Designing a nanobody against HypC

A lone histidine on a strand, flanked by hydrophobic residues and the chain's amino terminus, marked this site on the bacterial hydrogenase maturation factor HypC. All structures and outcomes here were model predictions, and none was tested experimentally.

Target: MCLAMPSKVVDVLNDDMAIIELGGVKKTISLGLVEDVTPGDYVIVHVGYALSKIDEDEALKTIALFEEMTKNESVAP

Starting nanobody: QVQLQESGGGLVQAGGSLRLSCAASGSDSSINIAGWYRQAPGKQRELVAVIWGGNDKYADSVKGRFTISRDNAKNTVYLQMDSLRPEDTAVYYCNAEFYGRPGAEYWGQGTQVTVSS

The two are predicted to dock like this:
């Protein structure tokens, strides 16, 4: 399994682009590699592209893992 | 220091093939996500292919002609390019993220691919 920080989709701008949020920071990314993305979905992102949707429960567990690893350093995502 | 080094670029006639390699060195861990991007003169950088876990995905413009793969033992990513066209001419860049450094993106310096008609 890929160990990557999941990002939450907060808005879908069109068929090709969405806004995601990671650690309070919003970014615009391409949806060119994925289908059927809606706000509230979680995605793995690499270099400006969403690679796949991931299950919310899996995403939340992964986010909690990253937060545990970094909670004493105040490192932005 | 982690370094990515592309190789395998060059000049080839249309219809020909090239195989690009991207070797990672200096990392304590294996590649997590890797991809190939390309940038032609006067154009924006675009995705070519990406590989992670047991998955790969391709830009529509290269589907059926290009294949991304990796050799985890060598920490190396490959791009096999077949049926090359003049519009494939670009500098090809490898990038990667490693398991031991989540979220950190590393880039190679690029390798030129020129396809003559």
């Amino acid at each position: 399994m890929c160990l990557a920080m999941p990002s939450k989709v907060v808005d879908v701008l069109n068929d090709d682009m969405a806004i995601i949020e990671l650690g309070g920071v919003k970014k615009t990314i391409s949806l060119g590699l994925v289908e059927d993305v809606t706000p509230g979905d979680y995605v793995i992102v690499h270099v400006g592209y969403a690679l796949s949707k991931i299950d919310e429960d899996e995403a939340l567990k992964t986010i909690a893992l990253f937060e545990e690893m970094t909670k004493n350093e105040s490192v932005a995502p | 220091q982690v370094q990515l080094q592309e190789s395998g670029g060059g000049l080839v006639q249309a219809g020909g093939s090239l195989r690009l390699s991207c070797a990672a060195s200096g990392s304590d861990s294996s590649i997590n996500i890797a991809g190939w991007y390309r940038q032609a003169p006067g154009k924006q950088r675009e995705l070519v292919a990406v590989i992670w876990g047991g998955n790969d995905k391709y830009a529509d413009s290269v589907k059926g002609r290009f294949t991304i793969s990796r050799d985890n033992a060598k920490n190396t990513v490959y791009l096999q390019m077949d049926s090359l066209r003049p519009e494939d001419t670009a500098v090809y860049y490898c990038n990667a993220e490693f398991y031991g450094r989540p979220g950190a993106e590393y880039w190679g310096q690029g390798t030129q691919v020129t396809v003559s008609s």

Numbering ran sequentially along each chain rather than by an antibody scheme. Each variant was built on, and compared with, the best design so far, the incumbent. Edited residues were always the binder's, and the residues they touched the target's.

1. The first variant had phenylalanine in place of Trp52, which packed from CDR2 against target Cys2 and Leu51, and isoleucine in place of Pro102, which met Phe66 from CDR3. For predicted binding, the pair was beneficial and was carried forward. Phe52 added Ile44 and Ser52, and Ile102 added Leu3. Broader hydrophobic packing probably outweighed the hydrogen bonds lost by binder Tyr37 and Glu97.

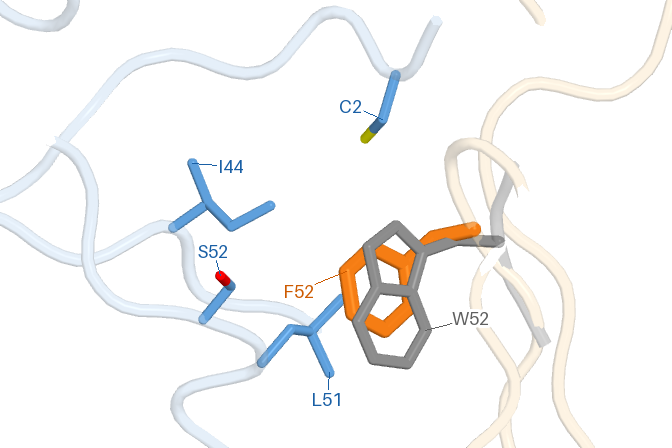
Phenylalanine in place of Trp52 beside target Cys2, Ile44, Leu51 and Ser52, with the old side chain gray, the new orange and target residues blue. The close-ups each come from a single predicted structure, whose polar contacts are dashed; the discussion ignores those that don't recur across predictions.

2. Next came valine in place of CDR1's Ile33, which touched target Cys2, His46 and Leu51, tryptophan in place of Phe52, and tyrosine in place of Ile102, both just described. This was a large loss for predicted binding. Val33 kept only His46, Trp52 lacked Ser52, and Tyr102 lacked Leu3, suggesting thinner packing at all three positions.

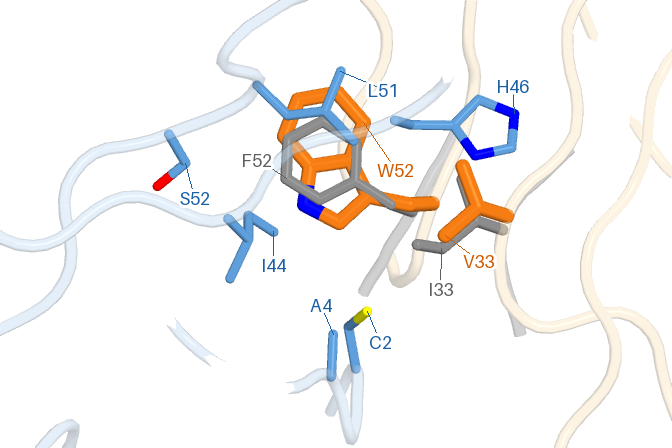
Tryptophan in place of Phe52 and valine in place of Ile33, with target Cys2, Ile44, His46 and Leu51.

3. Leucine in place of Asn32 and lysine in place of Tyr99 altered hydrogen-bond partners of the target backbone at Leu3 and Met1, respectively. Threonine in place of Val50 altered a contact with Leu51. The variant was dropped, predicted to bind far worse. It found no reliable pose, and any of the three edits could have been responsible.

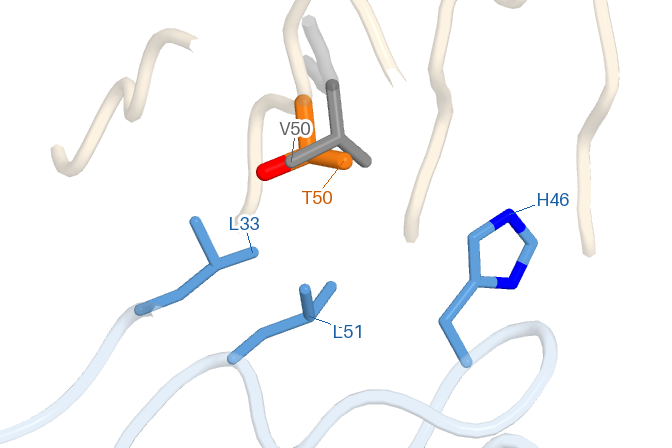
Threonine in place of Val50, with target Leu33, His46 and Leu51.

4. Serine in place of Asn32, the partner of target Leu3, came with phenylalanine in place of Asn95, which hydrogen-bonded to His46. The computed verdict was sharply reduced binding. No dependable complex emerged, perhaps because serine was too short for one bond and phenylalanine could not make the other.

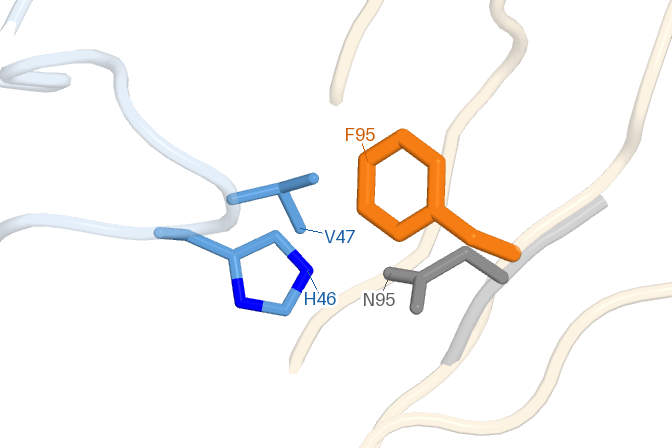
Phenylalanine in place of Asn95, with target His46 and Val47.

5. Valine in place of Phe52, the ring against target Cys2 and Leu51, accompanied leucine in place of Gly53, which grazed Met1 and Cys2. These made the binder's expected binding far worse. Its placement became uncertain. Valine may have underfilled the patch, or leucine strained the loop.

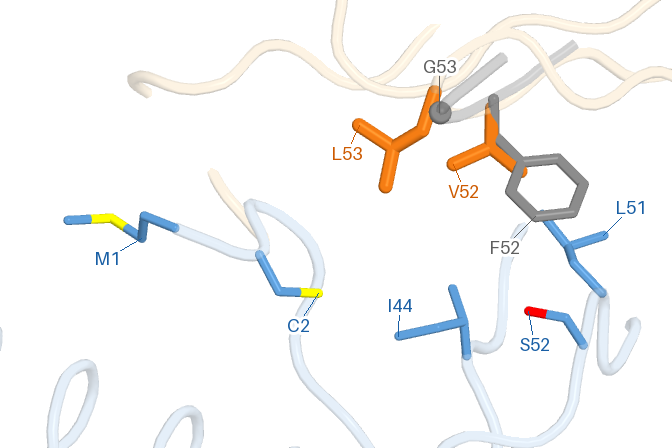
Valine in place of Phe52 and leucine in place of Gly53, with target Met1, Cys2, Ile44 and Leu51.

6. This variant had aspartate in place of Glu97, which brushed target Leu3 and His46, and asparagine in place of Arg101, which had no lasting contact. Predicted binding improved, making it the incumbent. Neither new residue engaged the target steadily, but binder Tyr37 regained its hydrogen bond to the Val47 backbone and Glu105 packed against Val47. The benefit was probably indirect.

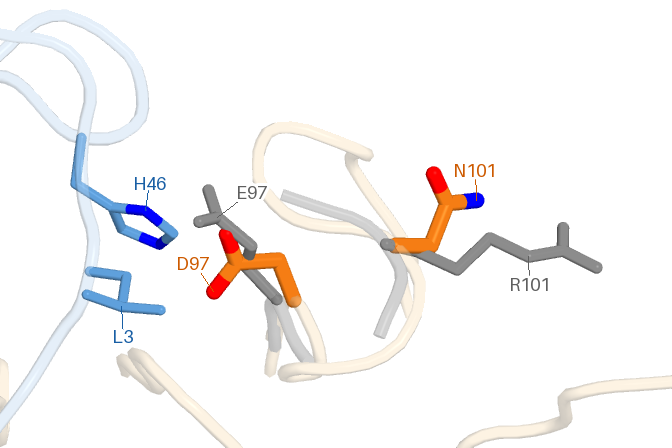
Aspartate in place of Glu97 and asparagine in place of Arg101, with target Leu3 and His46.

7. Arginine in place of Gly54, which stood clear of the target, joined aspartate in place of Glu105, which rested on Val47. For modelled binding, this was inconsequential, and the incumbent stayed. Arg54 found no partner, Asp105 only skimmed His46 and Val47, and binder Tyr37 lost its hydrogen bond. The lost contacts seemed dispensable.

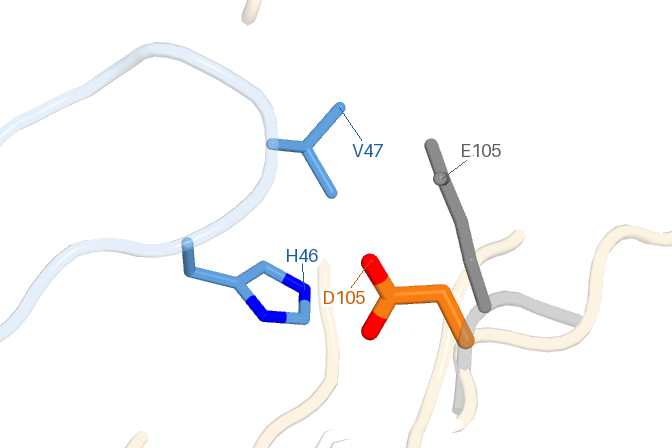
Aspartate in place of Glu105, with target His46 and Val47.

8. Aspartate in place of Glu105, again at target Val47, was paired with leucine in place of Gly100, which lacked steady contacts. The pair was binding-neutral in prediction and was not kept. Leu100 found nothing to pack against, likely leaving its hydrophobicity unused. Binder Asn32 gained packing on Leu3, while Tyr37 again lost its bond.

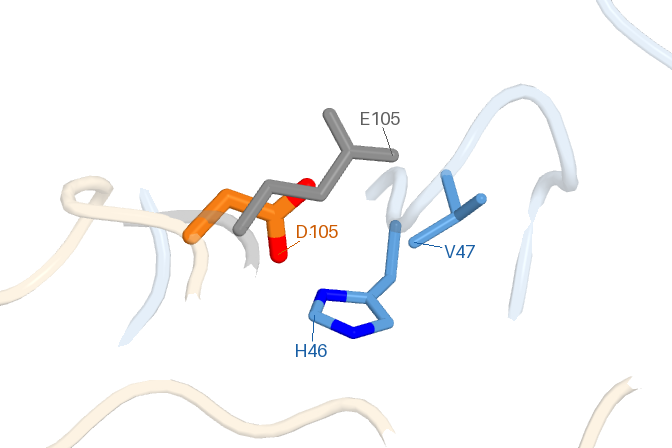
Aspartate in place of Glu105 beside target His46 and Val47.

9. Glutamine in place of Ile33 and arginine in place of Tyr99 changed residues lying against target His46 and Leu51, and Met1 and Leu3, respectively. The variant was discarded, with far weaker predicted binding. No convincing pose remained; flexible polar chains probably suited these largely hydrophobic surfaces poorly.

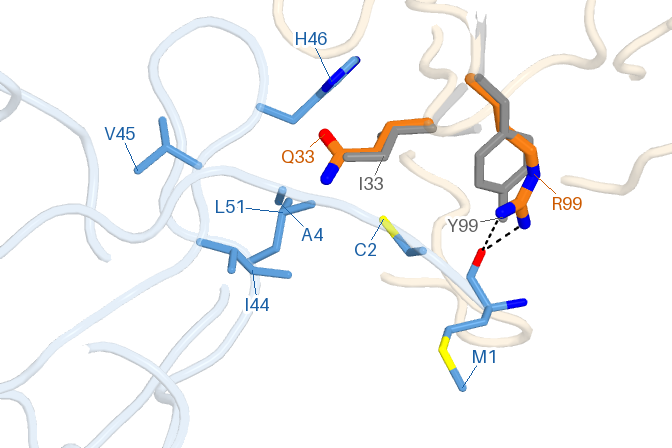
Glutamine in place of Ile33 and arginine in place of Tyr99, with target Met1, Cys2, His46 and Leu51.

10. Tyrosine went in place of both Asn32, which met target Cys2 and the Leu3 backbone, and Ile102, which touched Leu3, alongside aspartate in place of Glu105, at Val47. The predicted verdict was greatly reduced binding. Tyr32 packed on Cys2 and Leu3 without the hydrogen bond, Tyr102 shifted to Met5 and Phe66, and binder Phe52 lost Cys2 and Ile44. Since the aspartate had been tolerated, the bulky rings were the likelier cause.

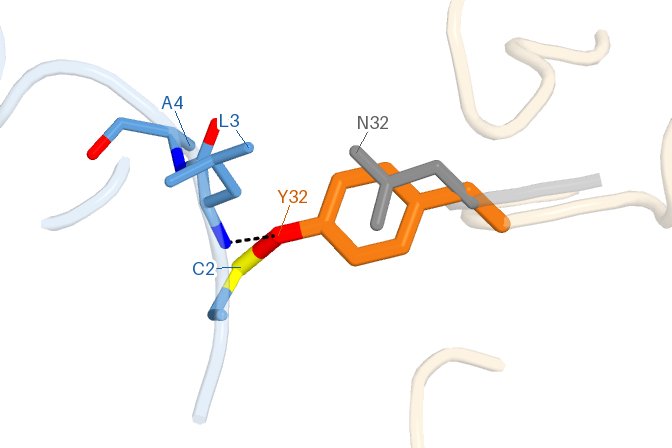
Tyrosine in place of Asn32, with target Cys2, Leu3 and Ala4.

11. Phenylalanine went in place of Asn32 and Tyr99, both bonded to the target's amino-terminal backbone, and of Ala59, which grazed Leu33. The edits made the binder bind much worse in the model. No pose was trustworthy. Lost hydrogen bonds or added bulk could have explained it.

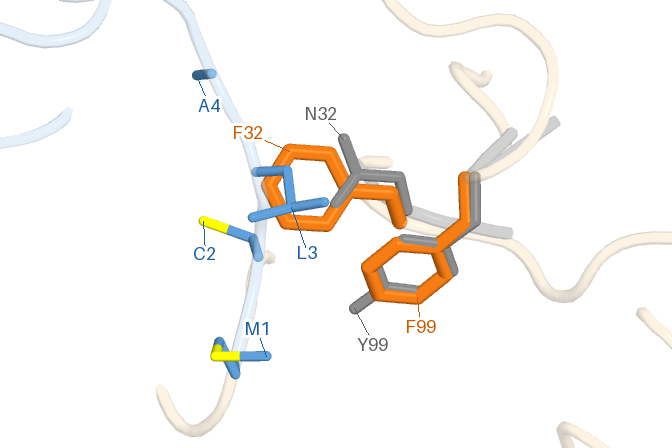
Phenylalanine in place of Asn32 and Tyr99, laid onto the earlier design's pose, with target Met1, Cys2, Leu3 and Ala4.

12. Aspartate in place of Asn95, the partner of target His46, came with phenylalanine in place of Tyr99, the partner of Met1 and Leu3. Predicted binding held, and the incumbent stood. Asp95 kept the hydrogen bond and added packing on His46, while Phe99 settled against Cys2. The Met1 bond thus appeared expendable, at least alongside Asp95.

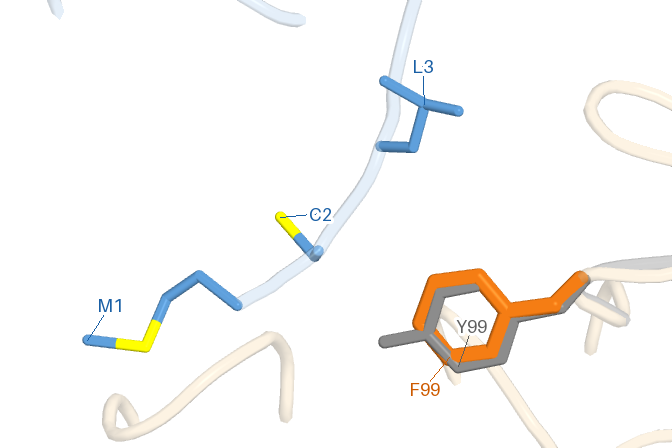
Phenylalanine in place of Tyr99, with target Met1, Cys2 and Leu3.

13. Methionine in place of Asn32, at target Leu3, and asparagine in place of Phe52, at Cys2 and Leu51, joined tyrosine in place of Lys57, which hydrogen-bonded to the Leu33 and Leu51 backbones. For expected binding, this was very harmful. The nanobody had no well-defined position, plausibly because three anchors changed together.

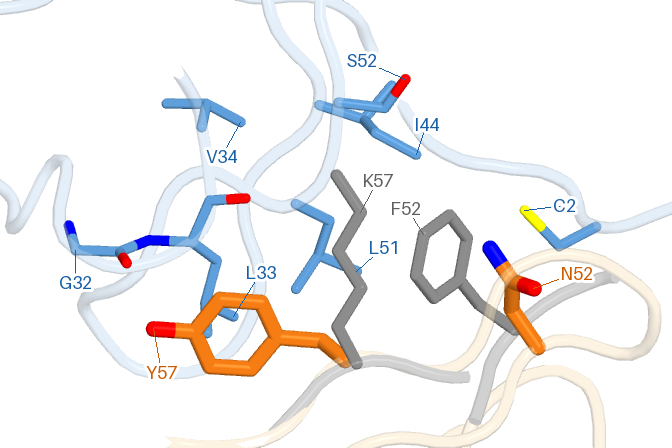
Asparagine in place of Phe52 and tyrosine in place of Lys57, laid onto the earlier design's pose, with target Cys2, Leu33, Ile44 and Leu51.

14. Glutamate in place of Asp97, which had no steady partner, accompanied tyrosine in place of Glu105, at target Val47. This was a loss for computed binding. Glu97 brushed Leu3 and His46, and Tyr105 packed against both His46 and Val47. The contacts did not explain the decline, though it fitted the sixth variant's hint that aspartate suited position 97.

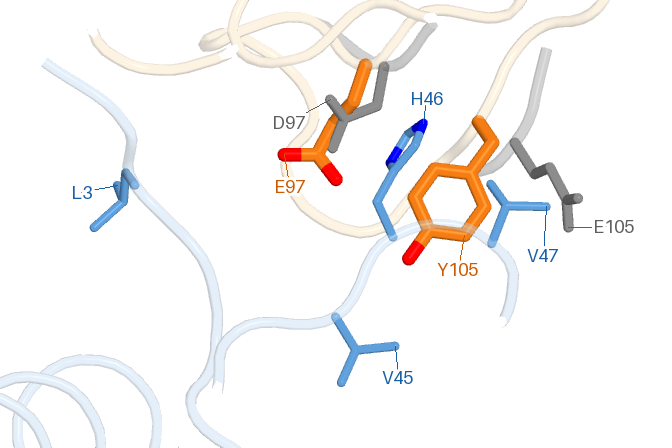
Tyrosine in place of Glu105 and glutamate in place of Asp97, with target Leu3, His46 and Val47.

15. Arginine in place of Gly54 and glutamate in place of Ala104, neither site in steady contact, joined aspartate in place of Glu105, at target Val47. The variant was a keeper, predicted to bind better, and became the incumbent. Only Glu104 distinguished it from the neutral seventh variant, so that edit made the difference here. It had no steady contact itself, but binder Asp97 now packed on His46, suggesting a repositioned CDR3.

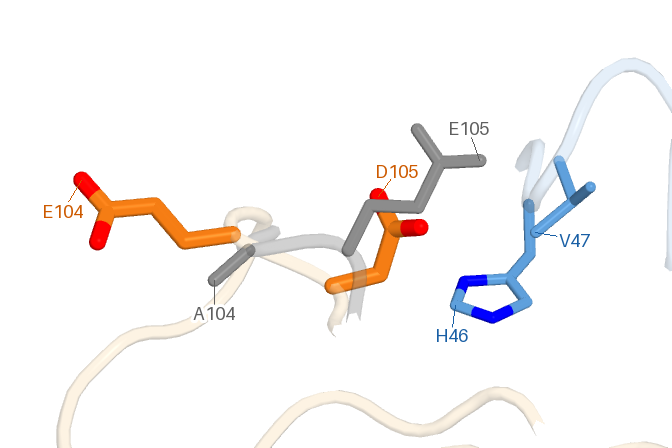
Aspartate in place of Glu105 and glutamate in place of Ala104, with target His46 and Val47.

16. Tyrosine in place of Phe52, on the target's Cys2 and Leu51 patch, came with asparagine in place of Gly53, near Met1, and alanine in place of Asp105, near His46 and Val47. The modelled verdict was reduced binding. Tyr52 hydrogen-bonded to Ser52 but left Cys2, and binder Asp97 left His46. Although binder Tyr37 gained two backbone hydrogen bonds, the lost packing may have mattered more.

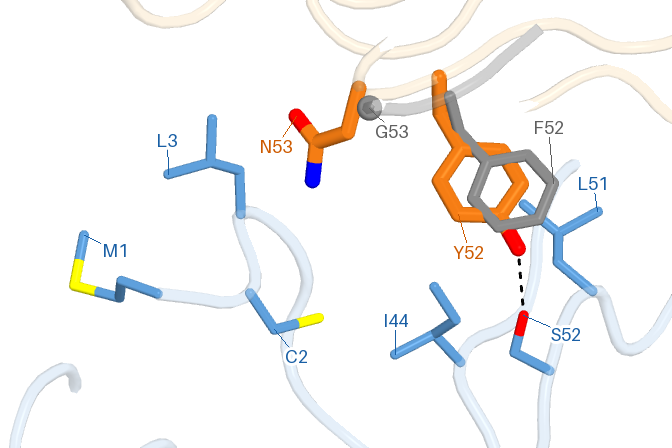
Tyrosine in place of Phe52 and asparagine in place of Gly53, with target Met1, Cys2, Leu51 and Ser52.

17. Arginine in place of Phe52 and isoleucine in place of Tyr99 removed the rings against target Cys2 and Leu51, and Met1 and Leu3, respectively. They made the binder's predicted binding far worse. The pose was unresolved; a charge on the hydrophobic patch was one plausible cause.

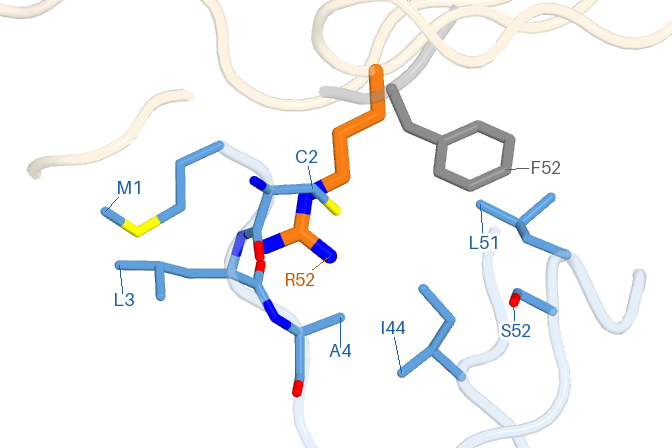
Arginine in place of Phe52, laid onto the earlier design's pose, with target Cys2, Ile44, Leu51 and Ser52.

18. Threonine in place of Val50, at target Leu51, joined histidine in place of Tyr99, at Met1 and Leu3. Expected binding worsened greatly. Thr50 still met Leu51, His99 touched only Cys2, and binder Ile33, Phe52 and Asp97 each lost a partner, though Phe52 gained Ala4. Phe99 had made a similar shift without penalty, so added polarity at either position was the likelier problem.

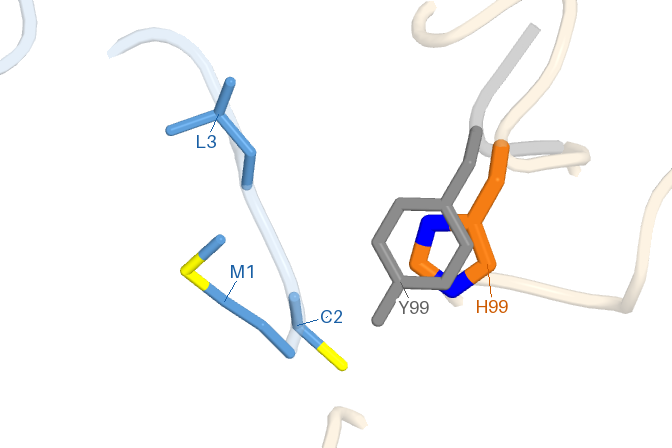
Histidine in place of Tyr99, with target Met1, Cys2 and Leu3.

19. Phenylalanine in place of Gly53, which skimmed target Met1 and Cys2, came with asparagine in place of Asp97, which packed on His46. For predicted binding, the pair was harmful. Phe53 and binder Tyr99 gained packing on Met1, but Asn97 scarcely reached His46. Losing either glycine's flexibility or aspartate's charge may have outweighed that gain.

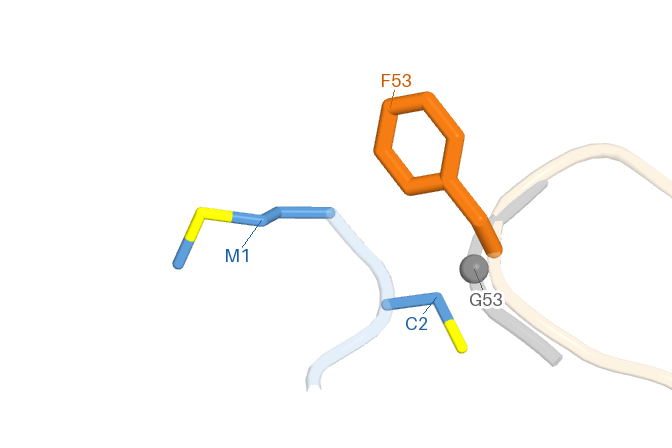
Phenylalanine in place of Gly53, with target Met1 and Cys2.

The fifteenth variant was best overall, carrying Phe52, Arg54, Asp97, Asn101, Ile102, Glu104 and Asp105. It was predicted to bind far better than the start, with moderate confidence in its interface.

Final nanobody: QVQLQESGGGLVQAGGSLRLSCAASGSDSSINIAGWYRQAPGKQRELVAVIFGRNDKYADSVKGRFTISRDNAKNTVYLQMDSLRPEDTAVYYCNADFYGNIGEDYWGQGTQVTVSS

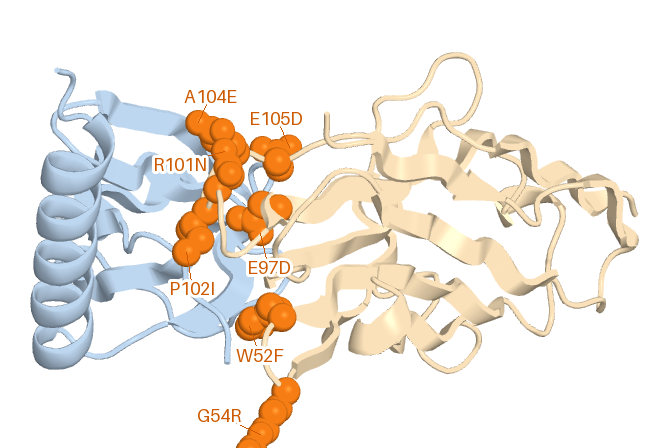
The final complex, with the target pale blue, the binder pale orange and side chains differing from the start as orange spheres.

The predictions favored hydrophobic cover for the target's patch around Cys2, Ile44 and Leu51, supplied by binder Ile33, Val50 and Phe52. Near target Leu3 and Phe66 they favored isoleucine at binder position 102, with tyrosine or phenylalanine at 99. Framework Tyr37, Leu47 and Trp107 covered target Leu33, Val47 and Tyr49.

On the polar side, they favored binder Asn32 and Lys57 for hydrogen bonds to the target backbone. Around target His46 they favored asparagine or aspartate at binder position 95 and aspartate at 97, with an apparently indirect benefit from Glu104. Replacing binder Asn32 or Gly53, making positions 33, 50 or 52 polar, or putting a positive charge at 99 or tyrosine at 102 always accompanied poorer predicted binding. Those edits all came with others, so each remained a suspect rather than a proven cause.